Designing a minibinder against dTDP-4-dehydrorhamnose 3,5-epimerase

The target is a bacterial dTDP-4-dehydrorhamnose 3,5-epimerase: MIDGLRVLPLVQHCDDRGRVMEILRQDDPHFPGFGQAYFSSIYPGVVKAWHAHQKQTDCISIIHGMAKIAFFDDRPGSPTKGKTHSLVVGEHHRVLIQIPPGVFHGFKAISPEEVLLINLPSEPYDRKNPDEIRRPWNDPSIGFDWETKFR

The starting binder is: GKYSKEELEAFMAKKFGGGAKVMLKYLKEGKITIEDFLDSLFSIFIPPEKEKDLREDFREYLEEYLQ

Predicted complex (target, then binder):
């Protein structure tokens, strides 16, 4: 487990009209502040990695499909520095994932349908000074294998 | 093991609900590893002594499932 990473269960309520799932409330004890809300998508089999932010806390939920989400901790002084971790999340494992600043993360869509995620970061995107650090998805210094054939 | 097959299946169903079948399917298809499954299963707090025993028993369960 990566230090400061939170995995919080979500409850989806279903009836004969549809479903509703609360994701993040202002009065949640884990609420980090509201910066913006956006969604993004990942086509089946695609990897989108690695991203980190210096200031924002990400609050991510997969609302459609299933994905493997992975983390890499390269933060100076972190007790989990150098560690990777992954989870399988989405329609069959509904969670909110809070990713602290400095933790690289990425996604692989593993369901046959397109993955849709919602993010509620604690900071708005600053178009003049973007708070984003990127590394290649296959970065050998991270050493995370997105292919999952054998054990 | 410390847990029966029925107890493990109840725990998995409580965590994943009907999605337990899909998670097992992904495991069998090679889309996720046993470690991915276990880390997802124990992603929410469980007392450390209980998690250790459950993880050991679940690993055996999943290894048998894959045979």
């Amino acid at each position: 487990m990566i230090d400061g990473l939170r995995v919080l269960p979500l409850v989806q309520h279903c009836d004969d009209r549809g479903r509703v799932m609360e994701i993040l409330r202002q009065d949640d004890p884990h609420f980090p502040g509201f910066g913006q809300a956006y969604f993004s998508s990942i086509y089946p089999g695609v990897v989108k990695a690695w991203h980190a932010h210096q200031k924002q806390t990400d609050c991510i939920s997969i609302i459609h499909g299933m994905a493997k989400i992975a983390f890499f901790d390269d933060r100076p002084g972190s007790p989990t520095k150098g560690k990777t971790h992954s989870l399988v999340v989405g329609e069959h494992h509904r969670v909110l994932i809070q990713i602290p600043p400095g933790v690289f993360h990425g996604f692989k869509a593993i369901s046959p349908e397109e993955v849709l995620l919602i993010n509620l970061p604690s900071e708005p995107y600053d178009r003049k000074n973007p708070d984003e650090i990127r590394r290649p998805w296959n970065d050998p210094s991270i050493g995370f294998d997105w292919e999952t054939k054998f054990r | 093991g410390k847990y029966s097959k029925e107890e493990l299946e109840a725990f998995m169903a409580k965590k994943f609900g009907g999605g337990a079948k899909v998670m097992l399917k992904y495991l069998k298809e090679g889309k996720i590893t046993i470690e991915d499954f276990l880390d997802s299963l124990f992603s929410i707090f469980i007392p450390p002594e209980k998690e250790k025993d459950l993880r050991e028993d679940f690993r055996e369960y999943l290894e048998e499932y894959l045979q």

Nothing here has been tested at the bench; all structures and effects on binding are computed predictions.

Round 1. What does Asp36→Glu, in the binder's third helix, do to the starting design?

Result: predicted binding is improved, and this becomes the template, the design that further changes build on. Glu36 keeps the aspartate's salt bridge to target Lys68 and hydrogen bond to target Ser86, and its longer side chain also rests against Lys68, which may explain the gain. Nearby, target Thr148 trades contact with binder Thr33 for hydrogen bonds to the backbone of binder Gly30 and Lys31.

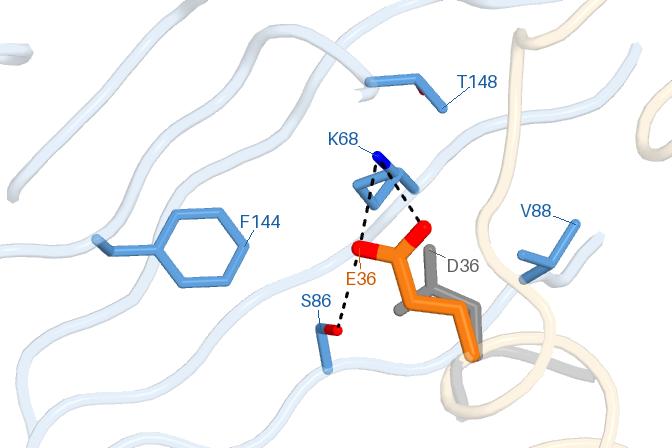
Asp36→Glu near Lys68 and Ser86, with the old side chain gray, the new one orange and target residues blue. Here and below, any dashes link polar atoms that lie close in one sampled model; some don't hold up in repeat predictions, and the text doesn't count them.

Round 2. How does the binder fare with Phe16→Asn in a loop and Ser40→Tyr in the third helix?

Result: it ranks far lower, so the template stays. In the template, Phe16 leans on target His93 and the Ser40 hydroxyl bonds to the backbone of target Val88. The variant cannot be placed reliably. Losing an aromatic contact or crowding the serine's site could each be responsible.

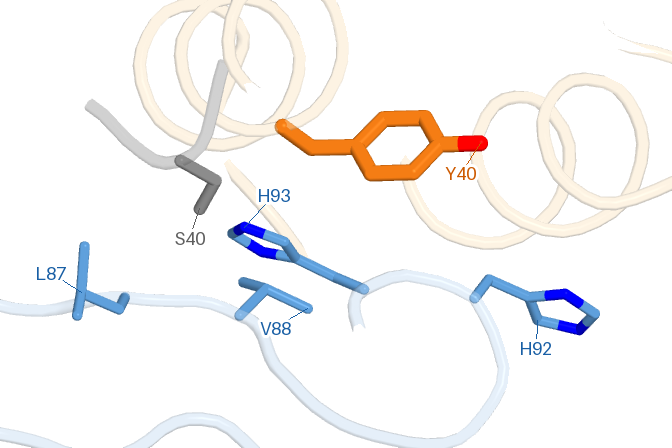
Ser40→Tyr beside target Leu87, Val88, His92 and His93.

Round 3. What follows from Ile32→Met, in the loop after the second helix?

Result: predicted binding is reduced, and the change is dropped. Both side chains lie against target Val88, but binder Gly30 loses its backbone hydrogen bond to target Thr148. Replacing a branched side chain with a flexible one may shift this loop.

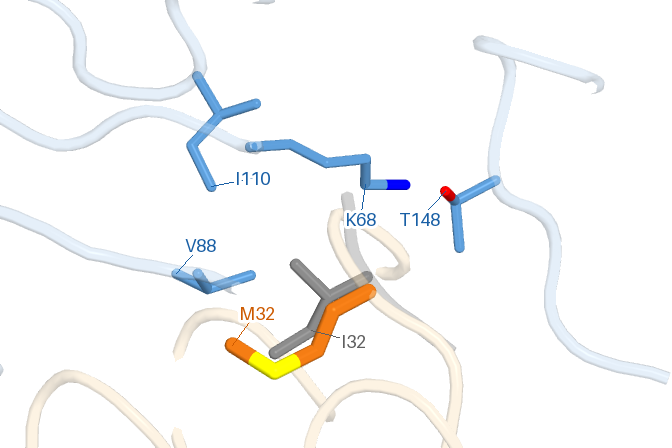
Ile32→Met with target Lys68, Val88, Ile110 and Thr148.

Round 4. What about Glu36→Lys together with the loop changes Phe16→Tyr and Ser43→Asp?

Result: the design ranks far lower and is discarded. No dependable binding position emerges. Lys36 would put a positive charge beside target Lys68, making repulsion a likely cause. However, Phe16 and Ser43 both contact target His93, and their replacement may matter too.

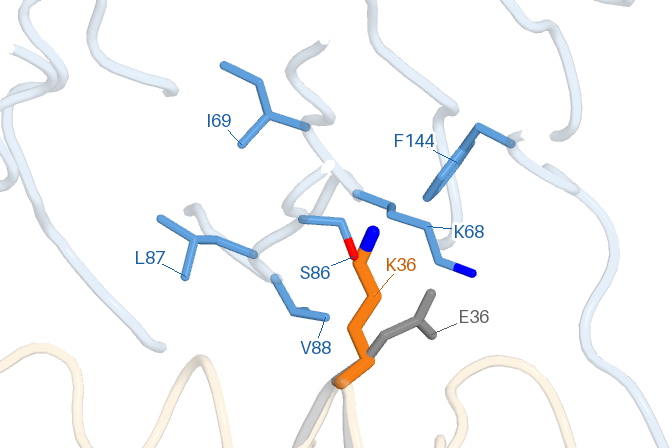
Glu36→Lys overlaid on the template's pose, near target Lys68 and Ser86.

Round 5. How does Gly17→Asn, in the loop after the first helix, turn out?

Result: predicted binding is improved, and Asn17 joins the template. Glycine makes no steady contact, whereas asparagine nestles against target His92 and hydrogen-bonds to the backbone of target His93 and Arg94. Its amide seems well suited to this loop's exposed backbone. Binder Ile44 also gains contact with target Val7, while Gly30 loses its bond to target Thr148.

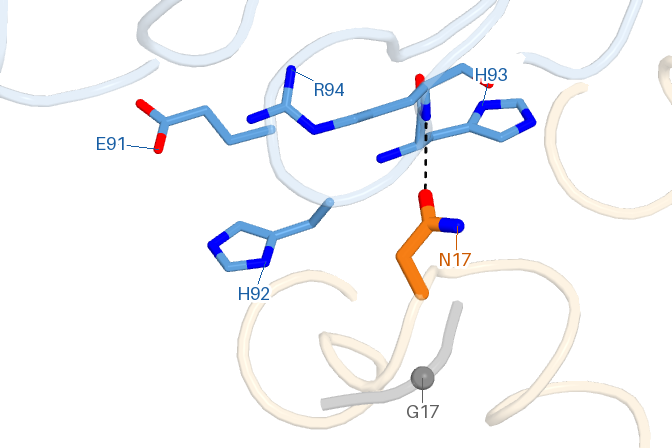
Gly17→Asn beside target Glu91, His92, His93 and Arg94.

Round 6. What is the effect of Tyr26→Asp in the second helix?

Result: the variant ranks far lower, and Tyr26 stays. The tyrosine ring covers target Met66 and Ile110, and with aspartate the model finds no convincing complex. A short, charged side chain is probably a poor partner for this hydrophobic patch.

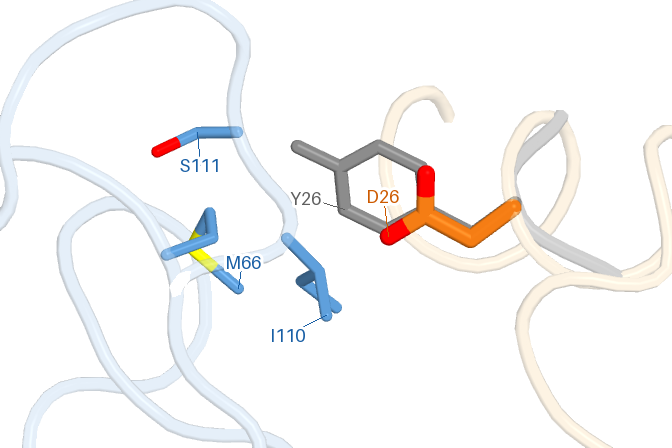
Tyr26→Asp overlaid on the template's pose, with target Met66, Ile110 and Ser111.

Round 7. What happens when Ile32→Met is combined with Ser43→Ala and, in the third helix, Asp39→Asn?

Result: predicted binding is greatly reduced, leaving the template as it is. Met32 still meets target Val88, and Asn39 adds a hydrogen bond to the backbone of target Ser86. Ala43 keeps target Val7 but loses Leu87 and the serine's bond to His93. Binder Asn17 also loses its hold on target residues 92 to 94, which may contribute.

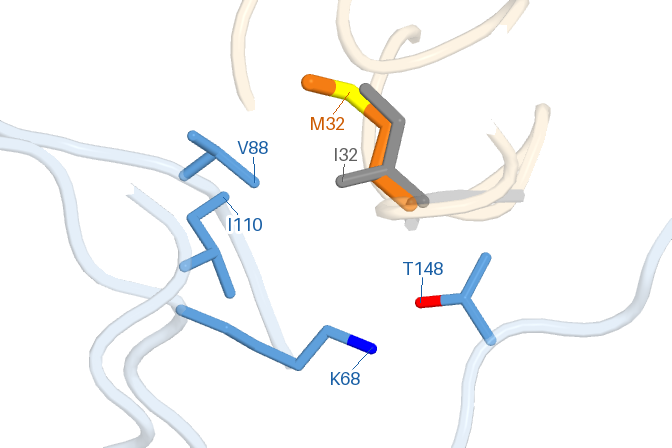
Ile32→Met near target Lys68, Val88, Ile110 and Thr148.

Round 8. Where do Ser40→His and the loop changes Gly30→Leu and Ile44→Tyr lead?

Result: this design ranks far lower and is set aside. In the template, Gly30 only grazes target Thr148, Lys149 and Arg151, Ser40 bonds to the target backbone, and Ile44 sits on target Val7 and Pro9. All three replacements are bulkier, so crowding is plausible, but the variant's placement is too uncertain to tell where.

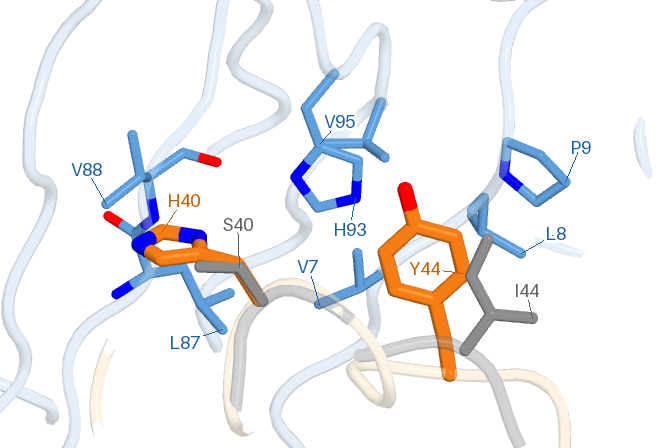
Ser40→His and Ile44→Tyr overlaid on the template's pose, near target Val7, Pro9, Val88 and His93.

Round 9. And Ile32→Met with Ser43→Ala, leaving Asp39 in place?

Result: predicted binding is improved, and both changes enter the template. Met32 stays against target Val88. Ala43 gives up the bond to target His93 but, unlike in round 7, keeps both Val7 and Leu87, hydrophobic neighbors that may suit a methyl group. Binder Asn17 again loses contacts with target His92 and His93, so the contacts do not fully explain the gain. Met32 alone ranked lower, but on an earlier template, so the credit remains uncertain.

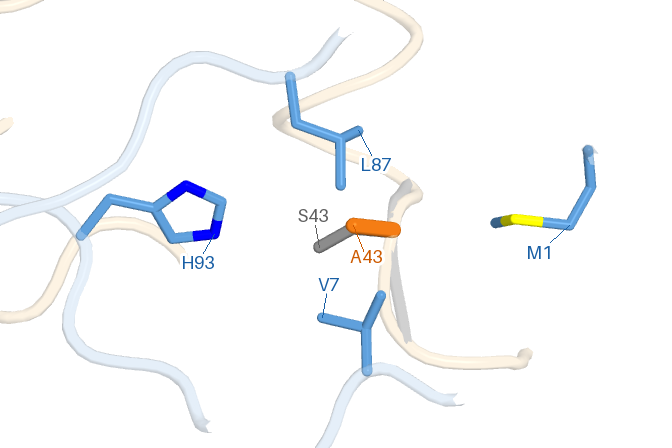
Ser43→Ala among target Met1, Val7, Leu87 and His93.

Round 10. What does Asp39→Gln do in the third helix?

Result: it ranks lower and is not kept. Gln39 still lies against target His85 and adds a hydrogen bond to the backbone of target Ser86. The contacts do not account for the decline, a reminder that an extra hydrogen bond need not help.

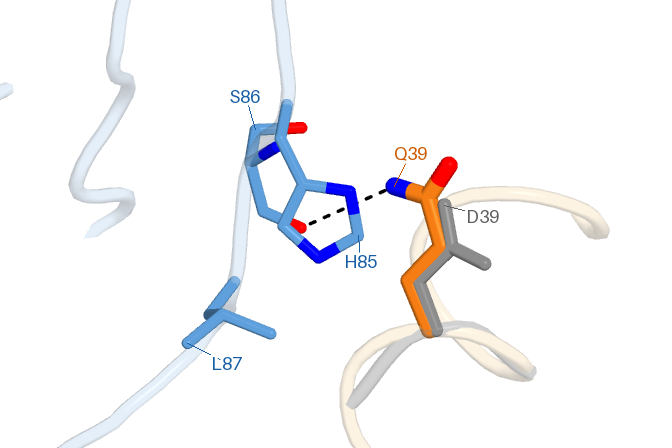
Asp39→Gln beside target His85, Ser86 and Leu87.

Round 11. How do Gly30→Tyr and Ser40→Asn fare together?

Result: predicted binding is sharply reduced, and neither is adopted. The variant has no trustworthy position on the target. Asparagine can form hydrogen bonds but may be too large to copy serine's bond to target Val88. A tyrosine could also disturb the loop near target Thr148.

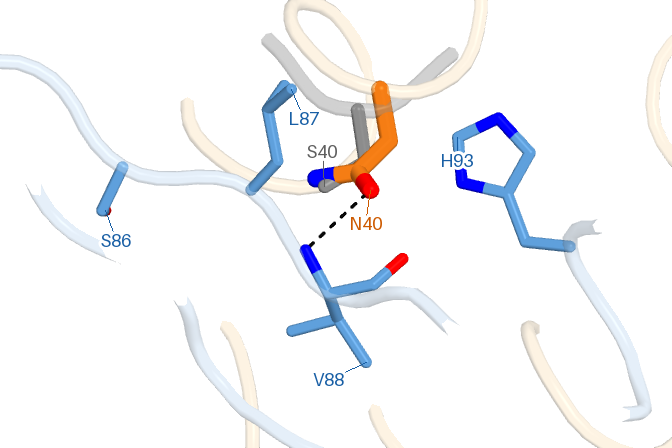
Ser40→Asn near target Ser86, Leu87, Val88 and His93.

Round 12. What comes of Val22→Pro in the second helix, along with Asp39→Asn and Ile44→Asn?

Result: the design ranks higher and becomes the template. Pro22 keeps valine's contact with target His92, Asn39 adds a bond to the backbone of target Ser86, and Asn44 retains target Pro9 while releasing Val7. Binder Asn17 regains contact with His92 and hydrogen-bonds to it through its backbone, perhaps outweighing the loss of Lys31's bond to target Ile110 and Ala43's contact with target Leu87. No single change can be credited, and since Asn39 also featured in round 7, its effect seems to depend on context.

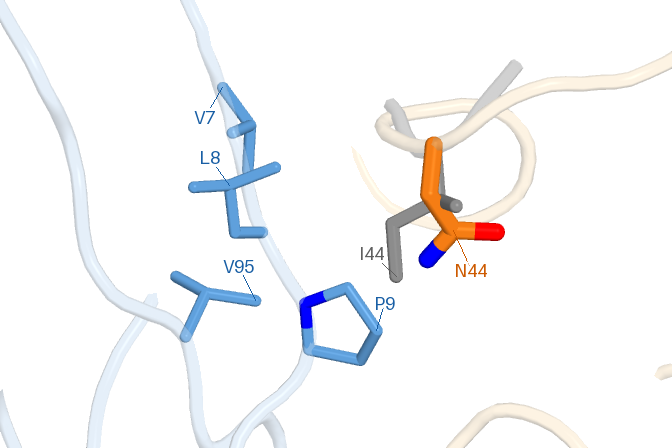
Ile44→Asn with target Val7, Leu8, Pro9 and Val95.

Round 13. What does Ser40→Met do by itself?

Result: predicted binding is greatly reduced, so Ser40 remains. Methionine has no hydroxyl to offer the backbone of target Val88, and the model cannot settle on a complex. This isolated change suggests a tight, polar site, consistent with the outcomes involving tyrosine, histidine and asparagine here.

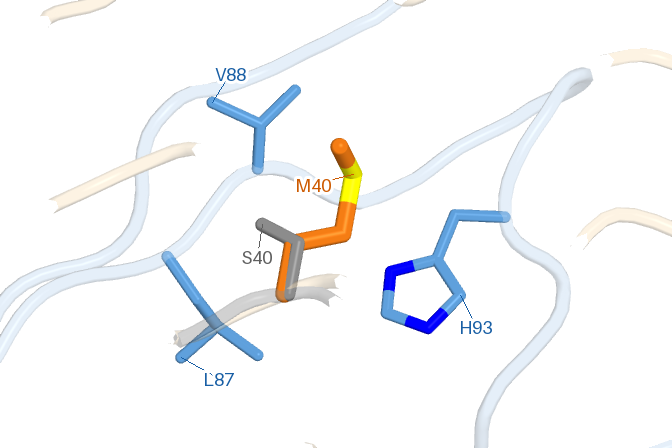
Ser40→Met overlaid on the template's pose, beside target Leu87, Val88 and His93.

Round 14. How does the template respond to Glu36→Leu?

Result: the variant ranks far lower and is dropped. Leucine can form neither the salt bridge to target Lys68 nor the hydrogen bond to target Ser86. The binder adopts a different pose, with Leu36 just brushing target Tyr43, which suggests that the acid helps fix its position.

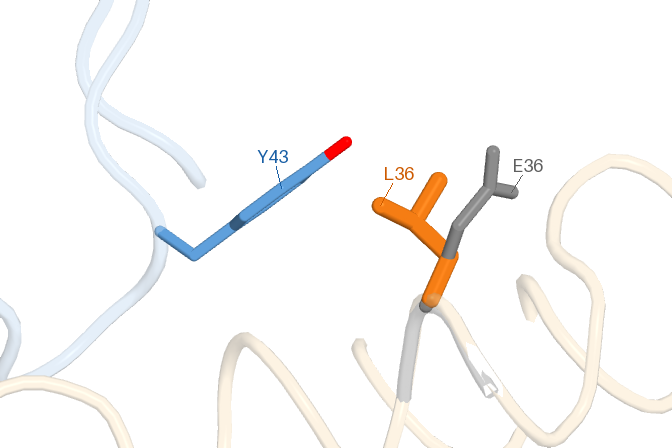
Glu36→Leu near target Tyr43, with the old binder overlaid on the new pose.

Round 15. What about Met23→Leu in the second helix, Lys31→Asn in the following loop, and Ser40→Asp?

Result: predicted binding is much reduced, and the template stands. No reliable complex is predicted. In the template, Met23 spans target Val88 and His92, and Lys31 rests on target Ile110. Either change could hurt, but Asp40 is a strong suspect, since it would press a larger, charged group toward the target backbone.

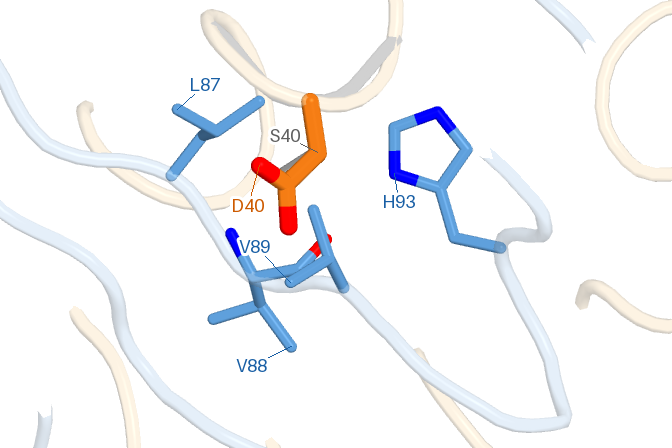
Ser40→Asp overlaid on the template's pose, near target Leu87, Val88, Val89 and His93.

Round 16. What follows from Lys28→Ile in the second helix, with Lys31→Tyr and Asn39→Asp?

Result: the design ranks far lower, and none of the changes is kept. Ile28 lacks the lysine's backbone hydrogen bond to target Arg151. Tyr31 still touches target Ile110, but its backbone bonds to Lys68 instead of Thr148. Asp39 loses the bond to target Ser86. Binder Asn17 and Ser40 also lose bonds to target His93, and Glu36 sits less closely against Ser86, suggesting a widely loosened interface.

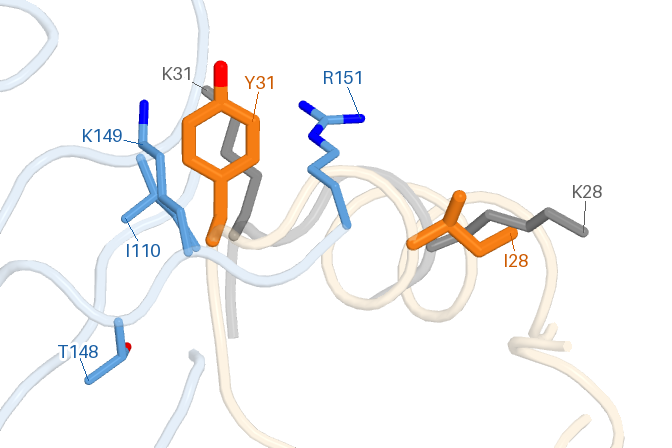
Lys31→Tyr and Lys28→Ile with target Ile110, Thr148, Lys149 and Arg151.

The best design is the template from round 12, which ranks far higher than the start and has a confidently predicted interface. It carries Gly17→Asn, Val22→Pro, Ile32→Met, Asp36→Glu, Asp39→Asn, Ser43→Ala and Ile44→Asn.

Its sequence is: GKYSKEELEAFMAKKFNGGAKPMLKYLKEGKMTIEEFLNSLFANFIPPEKEKDLREDFREYLEEYLQ

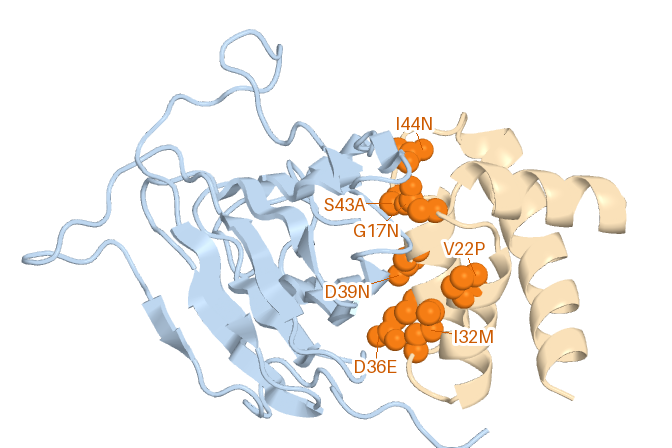
The final complex, with the target pale blue, the binder pale orange and side chains that differ from the start as orange spheres.

What does this target want from a binder? The predictions favor an acid at binder position 36, preferably glutamate, to meet target Lys68 and Ser86, and serine at 40 to bond to the backbone of target Val88. They also favor tyrosine at 26 over target Met66 and Ile110, and asparagine at 17 along the target's His92 to Arg94 loop. With less direct evidence, they support nonpolar binder side chains around these anchors: Phe16 and Pro22 against target His93 and His92, Met23 and Met32 against target Val88, and Ala43 against target Val7. The changes to avoid are anything larger than serine at 40, loss of the acid at 36, a short charged residue at 26 and glutamine at 39. Bulky residues at 30 and 31 are also doubtful, though they appear only in combinations.